The target is a CRM domain-containing protein from an endosymbiont of Galathealinum brachiosum: MPLSKPQMKHLVSLTHNLKAVIMIGQNGLTENILKELEIALDFHELVKIKIASGDKGTLNQIIEQLIHKTSAEKVKAIGKTLTLFRRNTQKPKIDLPKR

The starting binder is a nanobody (VHH): QVQLVESGGGLVQAGGTLKLSCAASGSIGEILLMAWYRQAPGKQRELVASIYFGGRKDYADSVKGRFTISKDNAENTLYLRMNSLKPEDTAVYYCKAVIYRSDRFEYYWGQGTQVTVSS

The site centers on a target helix bearing E36, E38, I39, A40, D42 and F43, with strand residue H44 and loop residues K19, V21 and K91 nearby. Residues are numbered sequentially along each chain, without an antibody numbering scheme. All structures and binding effects here are model predictions, not experimental findings. Each mutant is built on the working design, the best so far, and compared with it.

## Mutant 1: E30K

E30K in the binder's CDR1 produces far looser predicted binding. E30 rests against target F43, whereas the lysine mutant has no reliable modelled pose. Charge reversal may be costly near a lysine-bearing site, although E30 has no salt bridge to lose.

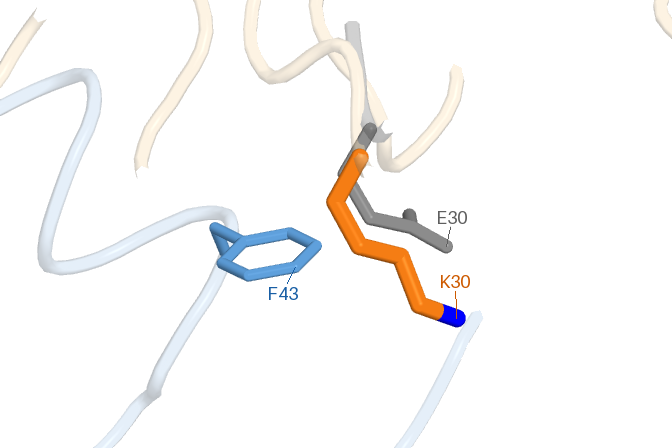
E30K beside target F43, with the old side chain gray, the new one orange and target residues blue. Each close-up shows one of several predicted models, with close polar atoms joined by dashes; the description keeps to bonds found in a majority of the models.

## Mutant 2: F105M

For the binder carrying F105M in CDR3, predicted association is favored over the working design. Phenylalanine lies against target E36 and A40; methionine keeps E36 and exchanges A40 for I39. A flexible chain may reach this hydrophobic residue more easily than a rigid ring. F105M is carried forward.

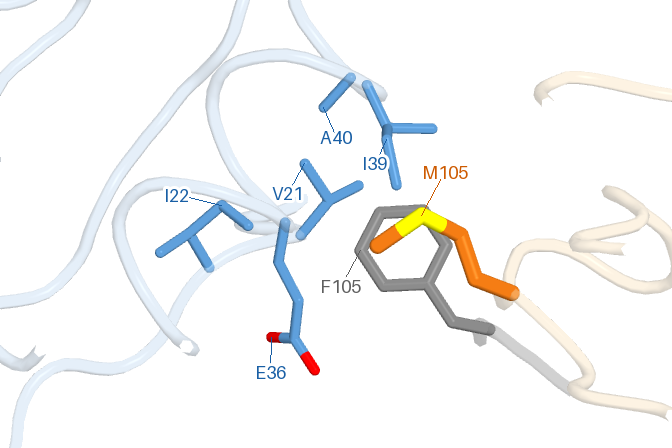
F105M with target V21, I22, E36, I39 and A40.

## Mutant 3: Y52L

If we introduce Y52L in CDR2, we see looser predicted binding. Tyrosine spans target E38, I39 and D42, while leucine reaches only the last two. The shorter, branched side chain apparently covers too little of the helix, and Y52 stays.

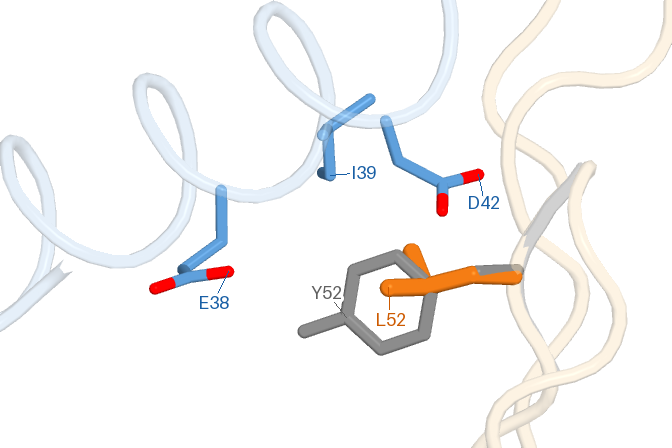
Y52L with target E38, I39 and D42.

## Mutant 4: F53A

Of the working design and the F53A mutant, the better predicted binder is the working design, by far. F53, in CDR2, packs against target F43 and K91 and forms backbone hydrogen bonds with D42 and K91. With alanine, no dependable pose emerges, suggesting that the ring's packing helps seat the loop.

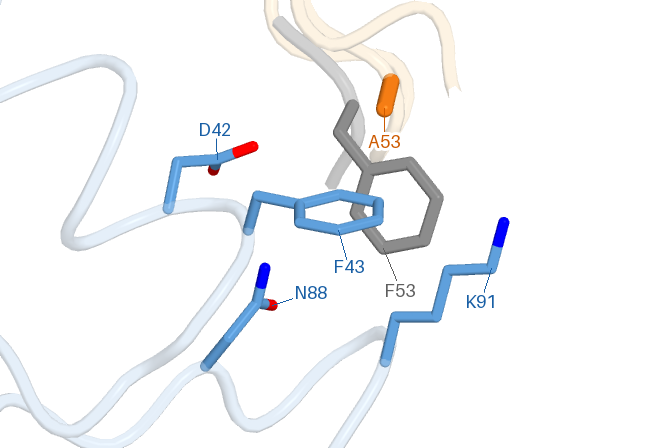
F53A with target D42, F43, N88 and K91.

## Mutant 5: L32M

With L32M in CDR1, the target is predicted to be engaged better than by the working design. Both side chains touch target I39 and F43, so the contacts alone do not explain the gain. Unbranched methionine may simply fit this hydrophobic surface more closely. L32M is kept.

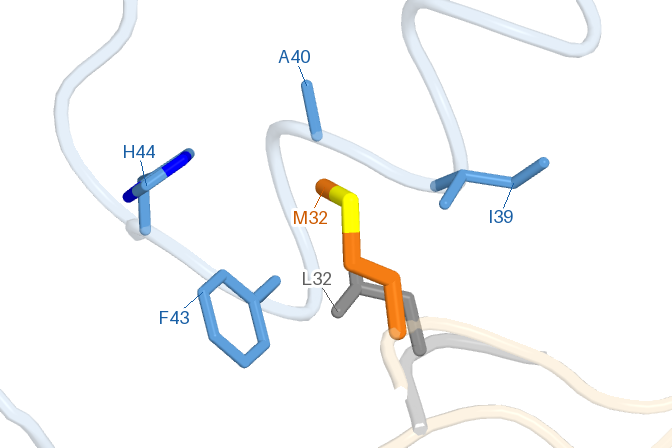
L32M with target I39, A40, F43 and H44.

## Mutant 6: Y52F

Y52F produces roughly equivalent predicted binding. Phenylalanine preserves the contacts with target E38, I39 and D42. Taken with Y52L, this suggests that the ring matters and its hydroxyl is dispensable. The working design retains tyrosine.

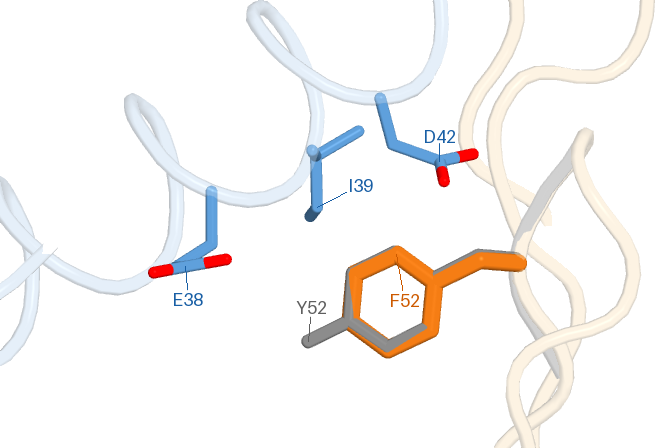
Y52F with target E38, I39 and D42.

## Mutant 7: F53L

For the binder carrying F53L, predicted association is strongly disfavored. In the working design, F53 lies against target F43, K91 and now K93, but the leucine mutant cannot be placed with confidence. Hydrophobicity alone seems insufficient; a flat ring may better suit F43 and the long lysine side chains.

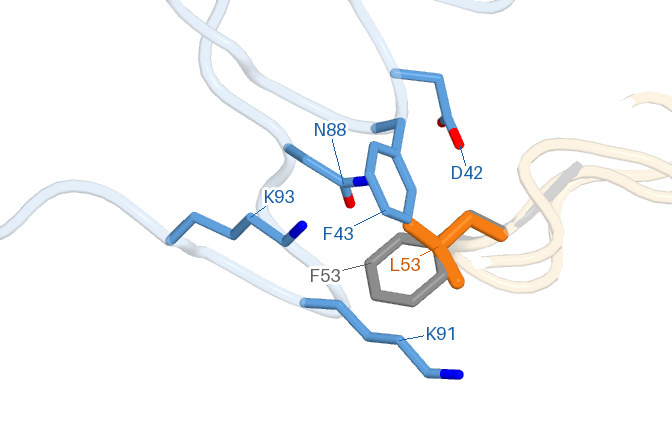
F53L, laid onto the earlier design's pose, with target D42, F43, N88, K91 and K93.

## Mutant 8: E30M, Y52H and F53M

If we introduce E30M, Y52H and F53M together, we see far looser predicted binding. The original residues cover target E38, I39, D42, F43, K91 and K93, and the mutant has no trustworthy pose. Losing the ring at 53 could be enough, but the three effects cannot be separated.

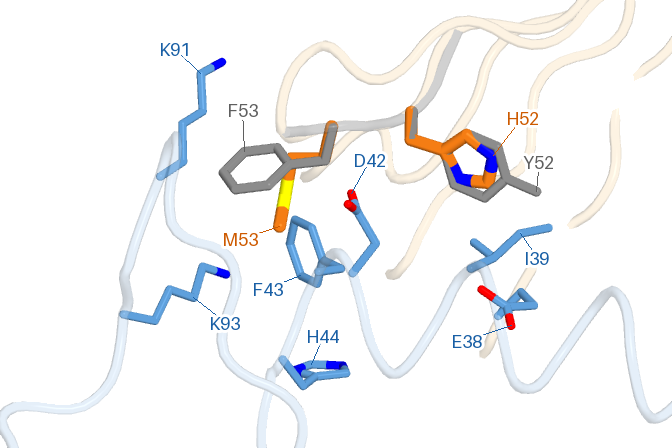
F53M and Y52H, laid onto the earlier design's pose, with target E38, I39, D42, F43, H44, K91 and K93.

## Mutant 9: F53R

Between the working design and the F53R mutant, the prediction heavily favors the working design. No convincing complex is modelled. Arginine removes the ring from target F43 and brings positive charge toward K91 and K93, which may compound the loss.

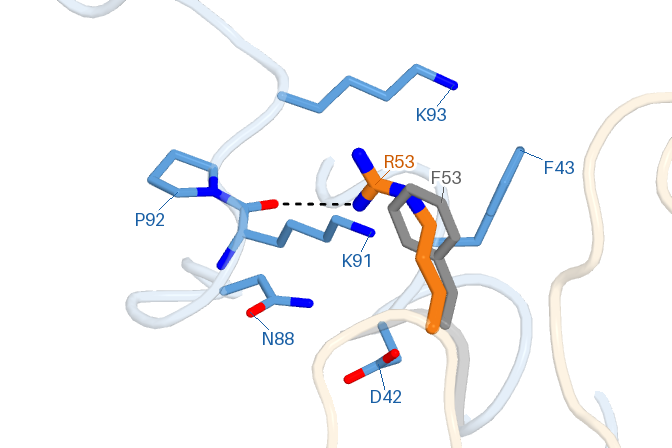
F53R with target D42, F43, N88, K91, P92 and K93.

## Mutant 10: Y100K

With Y100K in CDR3, predicted engagement of the target is much worse. Tyrosine sits against target F43 and H44, while lysine leaves the pose uncertain. A slender, charged chain is probably a poor partner for these two rings.

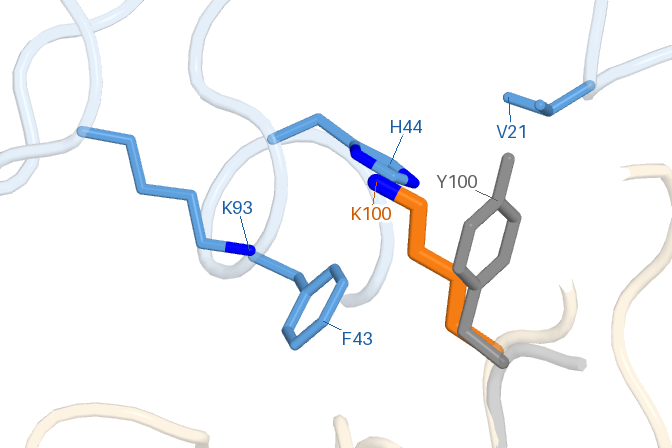
Y100K, laid onto the earlier design's pose, with target V21, F43, H44 and K93.

## Mutant 11: Y52I

Y52I produces far looser predicted binding. The tyrosine's coverage of target E38, I39 and D42 gives way to an unreliable pose. Isoleucine fares worse than leucine did, perhaps because branching next to the backbone adds an awkward shape to the loss of the ring.

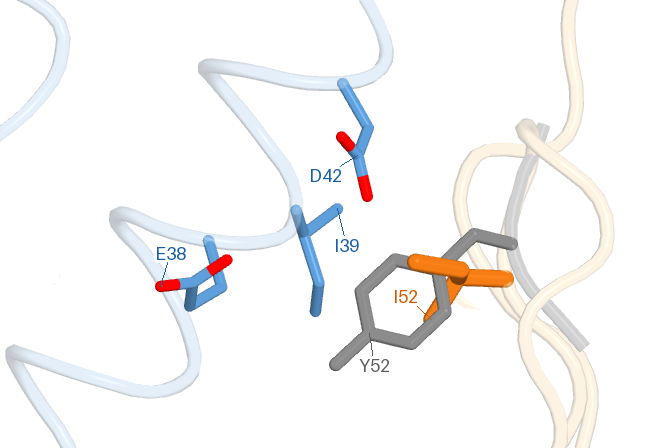
Y52I with target E38, I39 and D42.

## Mutant 12: D103E

For the binder carrying D103E in CDR3, predicted association is about on par with the working design. Both acids lie against target K19 and form a salt bridge with it. The flexible lysine apparently accommodates either length, and D103 stays.

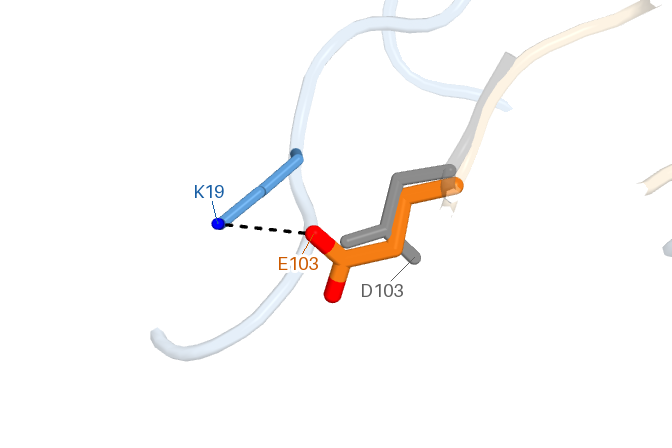
D103E with target K19.

## Mutant 13: M32F

If we introduce M32F, we see much looser predicted binding. Methionine fits against target I39 and F43, but phenylalanine yields no dependable pose. This space, which accepts leucine and methionine, may be too tight for a rigid ring.

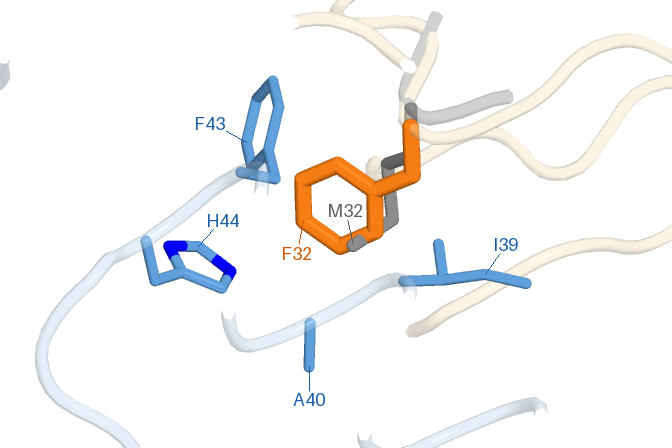
M32F, laid onto the earlier design's pose, with target I39, A40, F43 and H44.

## Mutant 14: Y100R

Of the working design and the Y100R mutant, the former is by far the better predicted binder. As with lysine, replacing the ring that meets target F43 and H44 leaves the complex unresolved. Arginine's flat but charged tip seems no substitute for an aromatic surface.

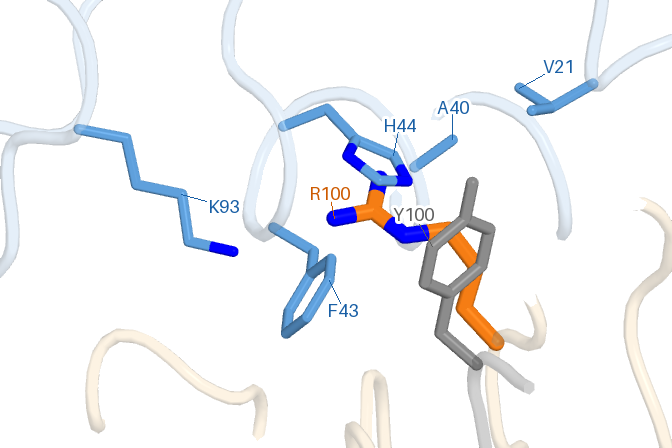
Y100R, laid onto the earlier design's pose, with target V21, A40, F43, H44 and K93.

## Mutant 15: M32V

With M32V in place, the target is predicted to be engaged less well. Valine keeps target F43 but falls short of I39. In CDR3, V98 also loses target I39, D103 its packing against K19, and M105 its contact with E36. Underfilling position 32 thus appears to unsettle the neighboring loop.

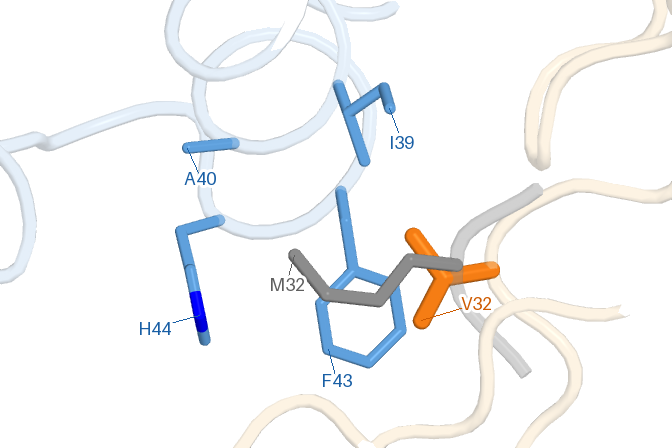
M32V with target I39, A40, F43 and H44.

## Mutant 16: L33Y, F53Y and Y100W

L33Y, F53Y and Y100W together produce tighter predicted binding. In CDR1, L33 touches only target I39, whereas Y33 also packs against K35 and hydrogen bonds to it. Y53 retains the backbone hydrogen bonds and the packing against target F43 and K91, though not K93. The larger W100 adds target V21 to F43 and H44, while binder D103 loses its packing against K19.

Broader aromatic coverage plausibly explains the gain, but no single replacement can be credited. All three enter the working design.

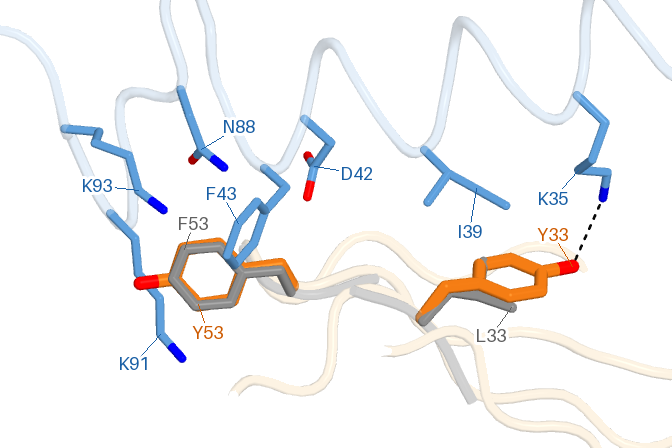
F53Y and L33Y with target K35, I39, D42, F43, N88, K91 and K93.

## Mutant 17: Y33V

For the binder carrying Y33V, predicted association is disfavored. Valine still touches target I39 but loses both the packing and the hydrogen bond with K35. Tyrosine's reach and polar tip therefore seem useful, and Y33 stays.

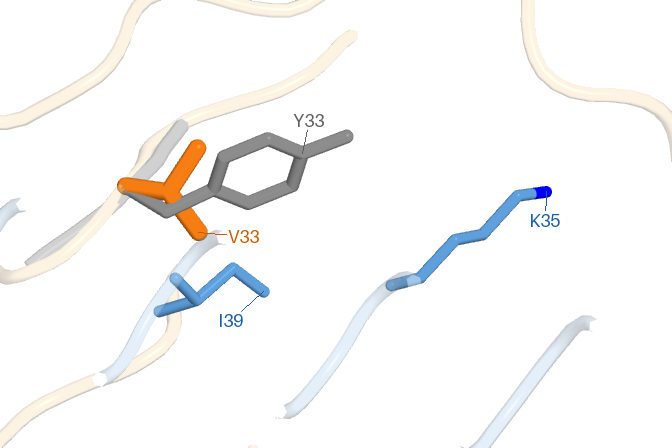
Y33V with target K35 and I39.

## Mutant 18: I31V, Y33R and Y52V

If we introduce I31V, Y33R and Y52V, we see far looser predicted binding. Position 31, in CDR1, only grazes target F43 with either residue. R33 keeps target I39 but loses the like-charged K35, and V52 gives up E38 and I39, just brushing D42.

CDR2 also appears to shift. The backbone hydrogen bonds of Y53 with target D42 and K91, and of G54 with D42, disappear. In their place come a backbone hydrogen bond between Y53 and target N88 and a salt bridge between binder R56 and D42. These evidently do not compensate, though the loss cannot be assigned to one replacement.

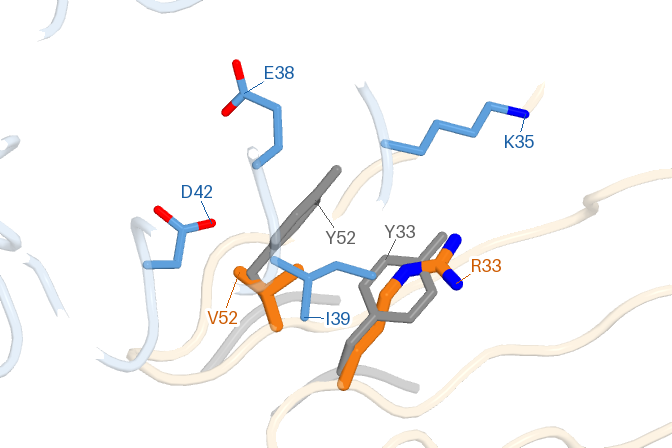
Y52V and Y33R with target K35, E38, I39 and D42.

## Mutant 19: M32L, Y53A and G54S

Of the working design and the mutant with M32L, Y53A and G54S, the better predicted binder is the working design. L32 still meets target I39 and F43. A53 keeps its backbone hydrogen bonds but no longer packs against F43 or K91. S54, in CDR2, adds a second hydrogen bond with target D42, while binder Y33 loses its bond to K35.

The drop is milder than with F53A alone. Serine or the intervening replacements may help hold the loop, but their effects are not isolated.

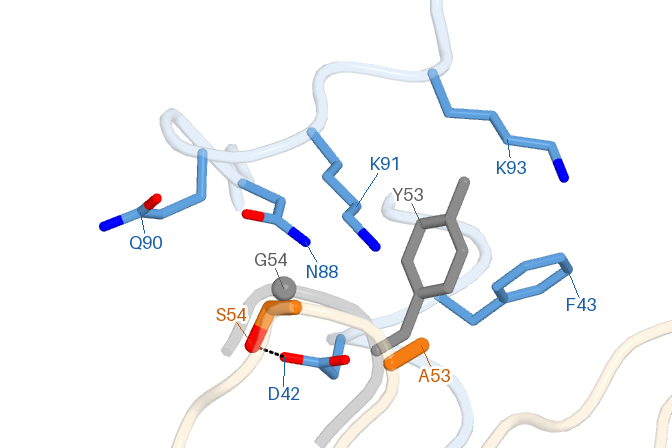
Y53A and G54S with target D42, F43, N88, Q90, K91 and K93.

## The final design

The best design overall is mutant 16, which carries L32M, L33Y, F53Y, Y100W and F105M. It has a confidently modelled interface and is predicted to bind far better than the starting nanobody.

Its sequence is: QVQLVESGGGLVQAGGTLKLSCAASGSIGEIMYMAWYRQAPGKQRELVASIYYGGRKDYADSVKGRFTISKDNAENTLYLRMNSLKPEDTAVYYCKAVIWRSDRMEYYWGQGTQVTVSS

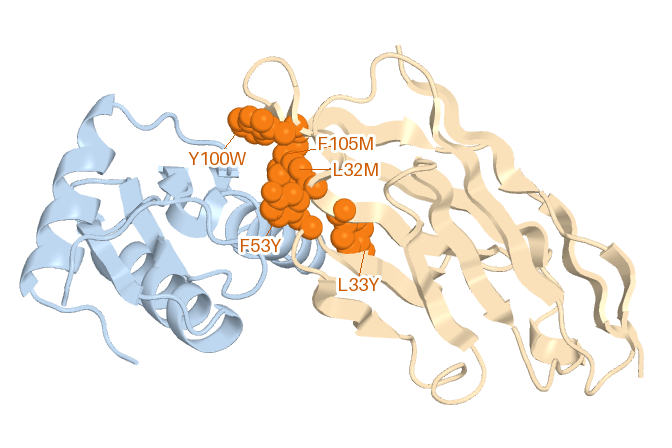
The final complex, with the target pale blue, the binder pale orange and side chains that differ from the start as orange spheres.

## What the target wants

The predictions favor a binder that surrounds target I39 and F43 with well-fitted hydrophobic side chains. Methionine is preferred at binder positions 32 and 105, with V98 also meeting I39. Aromatic rings are favored at 52 along the helix, at 53 against F43 and K91, and at 100 against V21, F43 and H44. Tyrosine at 33 extends the interface to K35.

Polar contacts frame this core in the model: backbone hydrogen bonds between binder 53 and 54 and target D42, another between 53 and K91, a salt bridge from binder R56 to E38, and a hydrogen bond from binder Y107 to E36. Either acid is tolerated at binder 103.

The predictions argue against positive charge at binder positions 30, 53 and 100, aliphatic replacements for the rings at 52 and 53, valine at 33, and anything as small as valine or as bulky as phenylalanine at 32.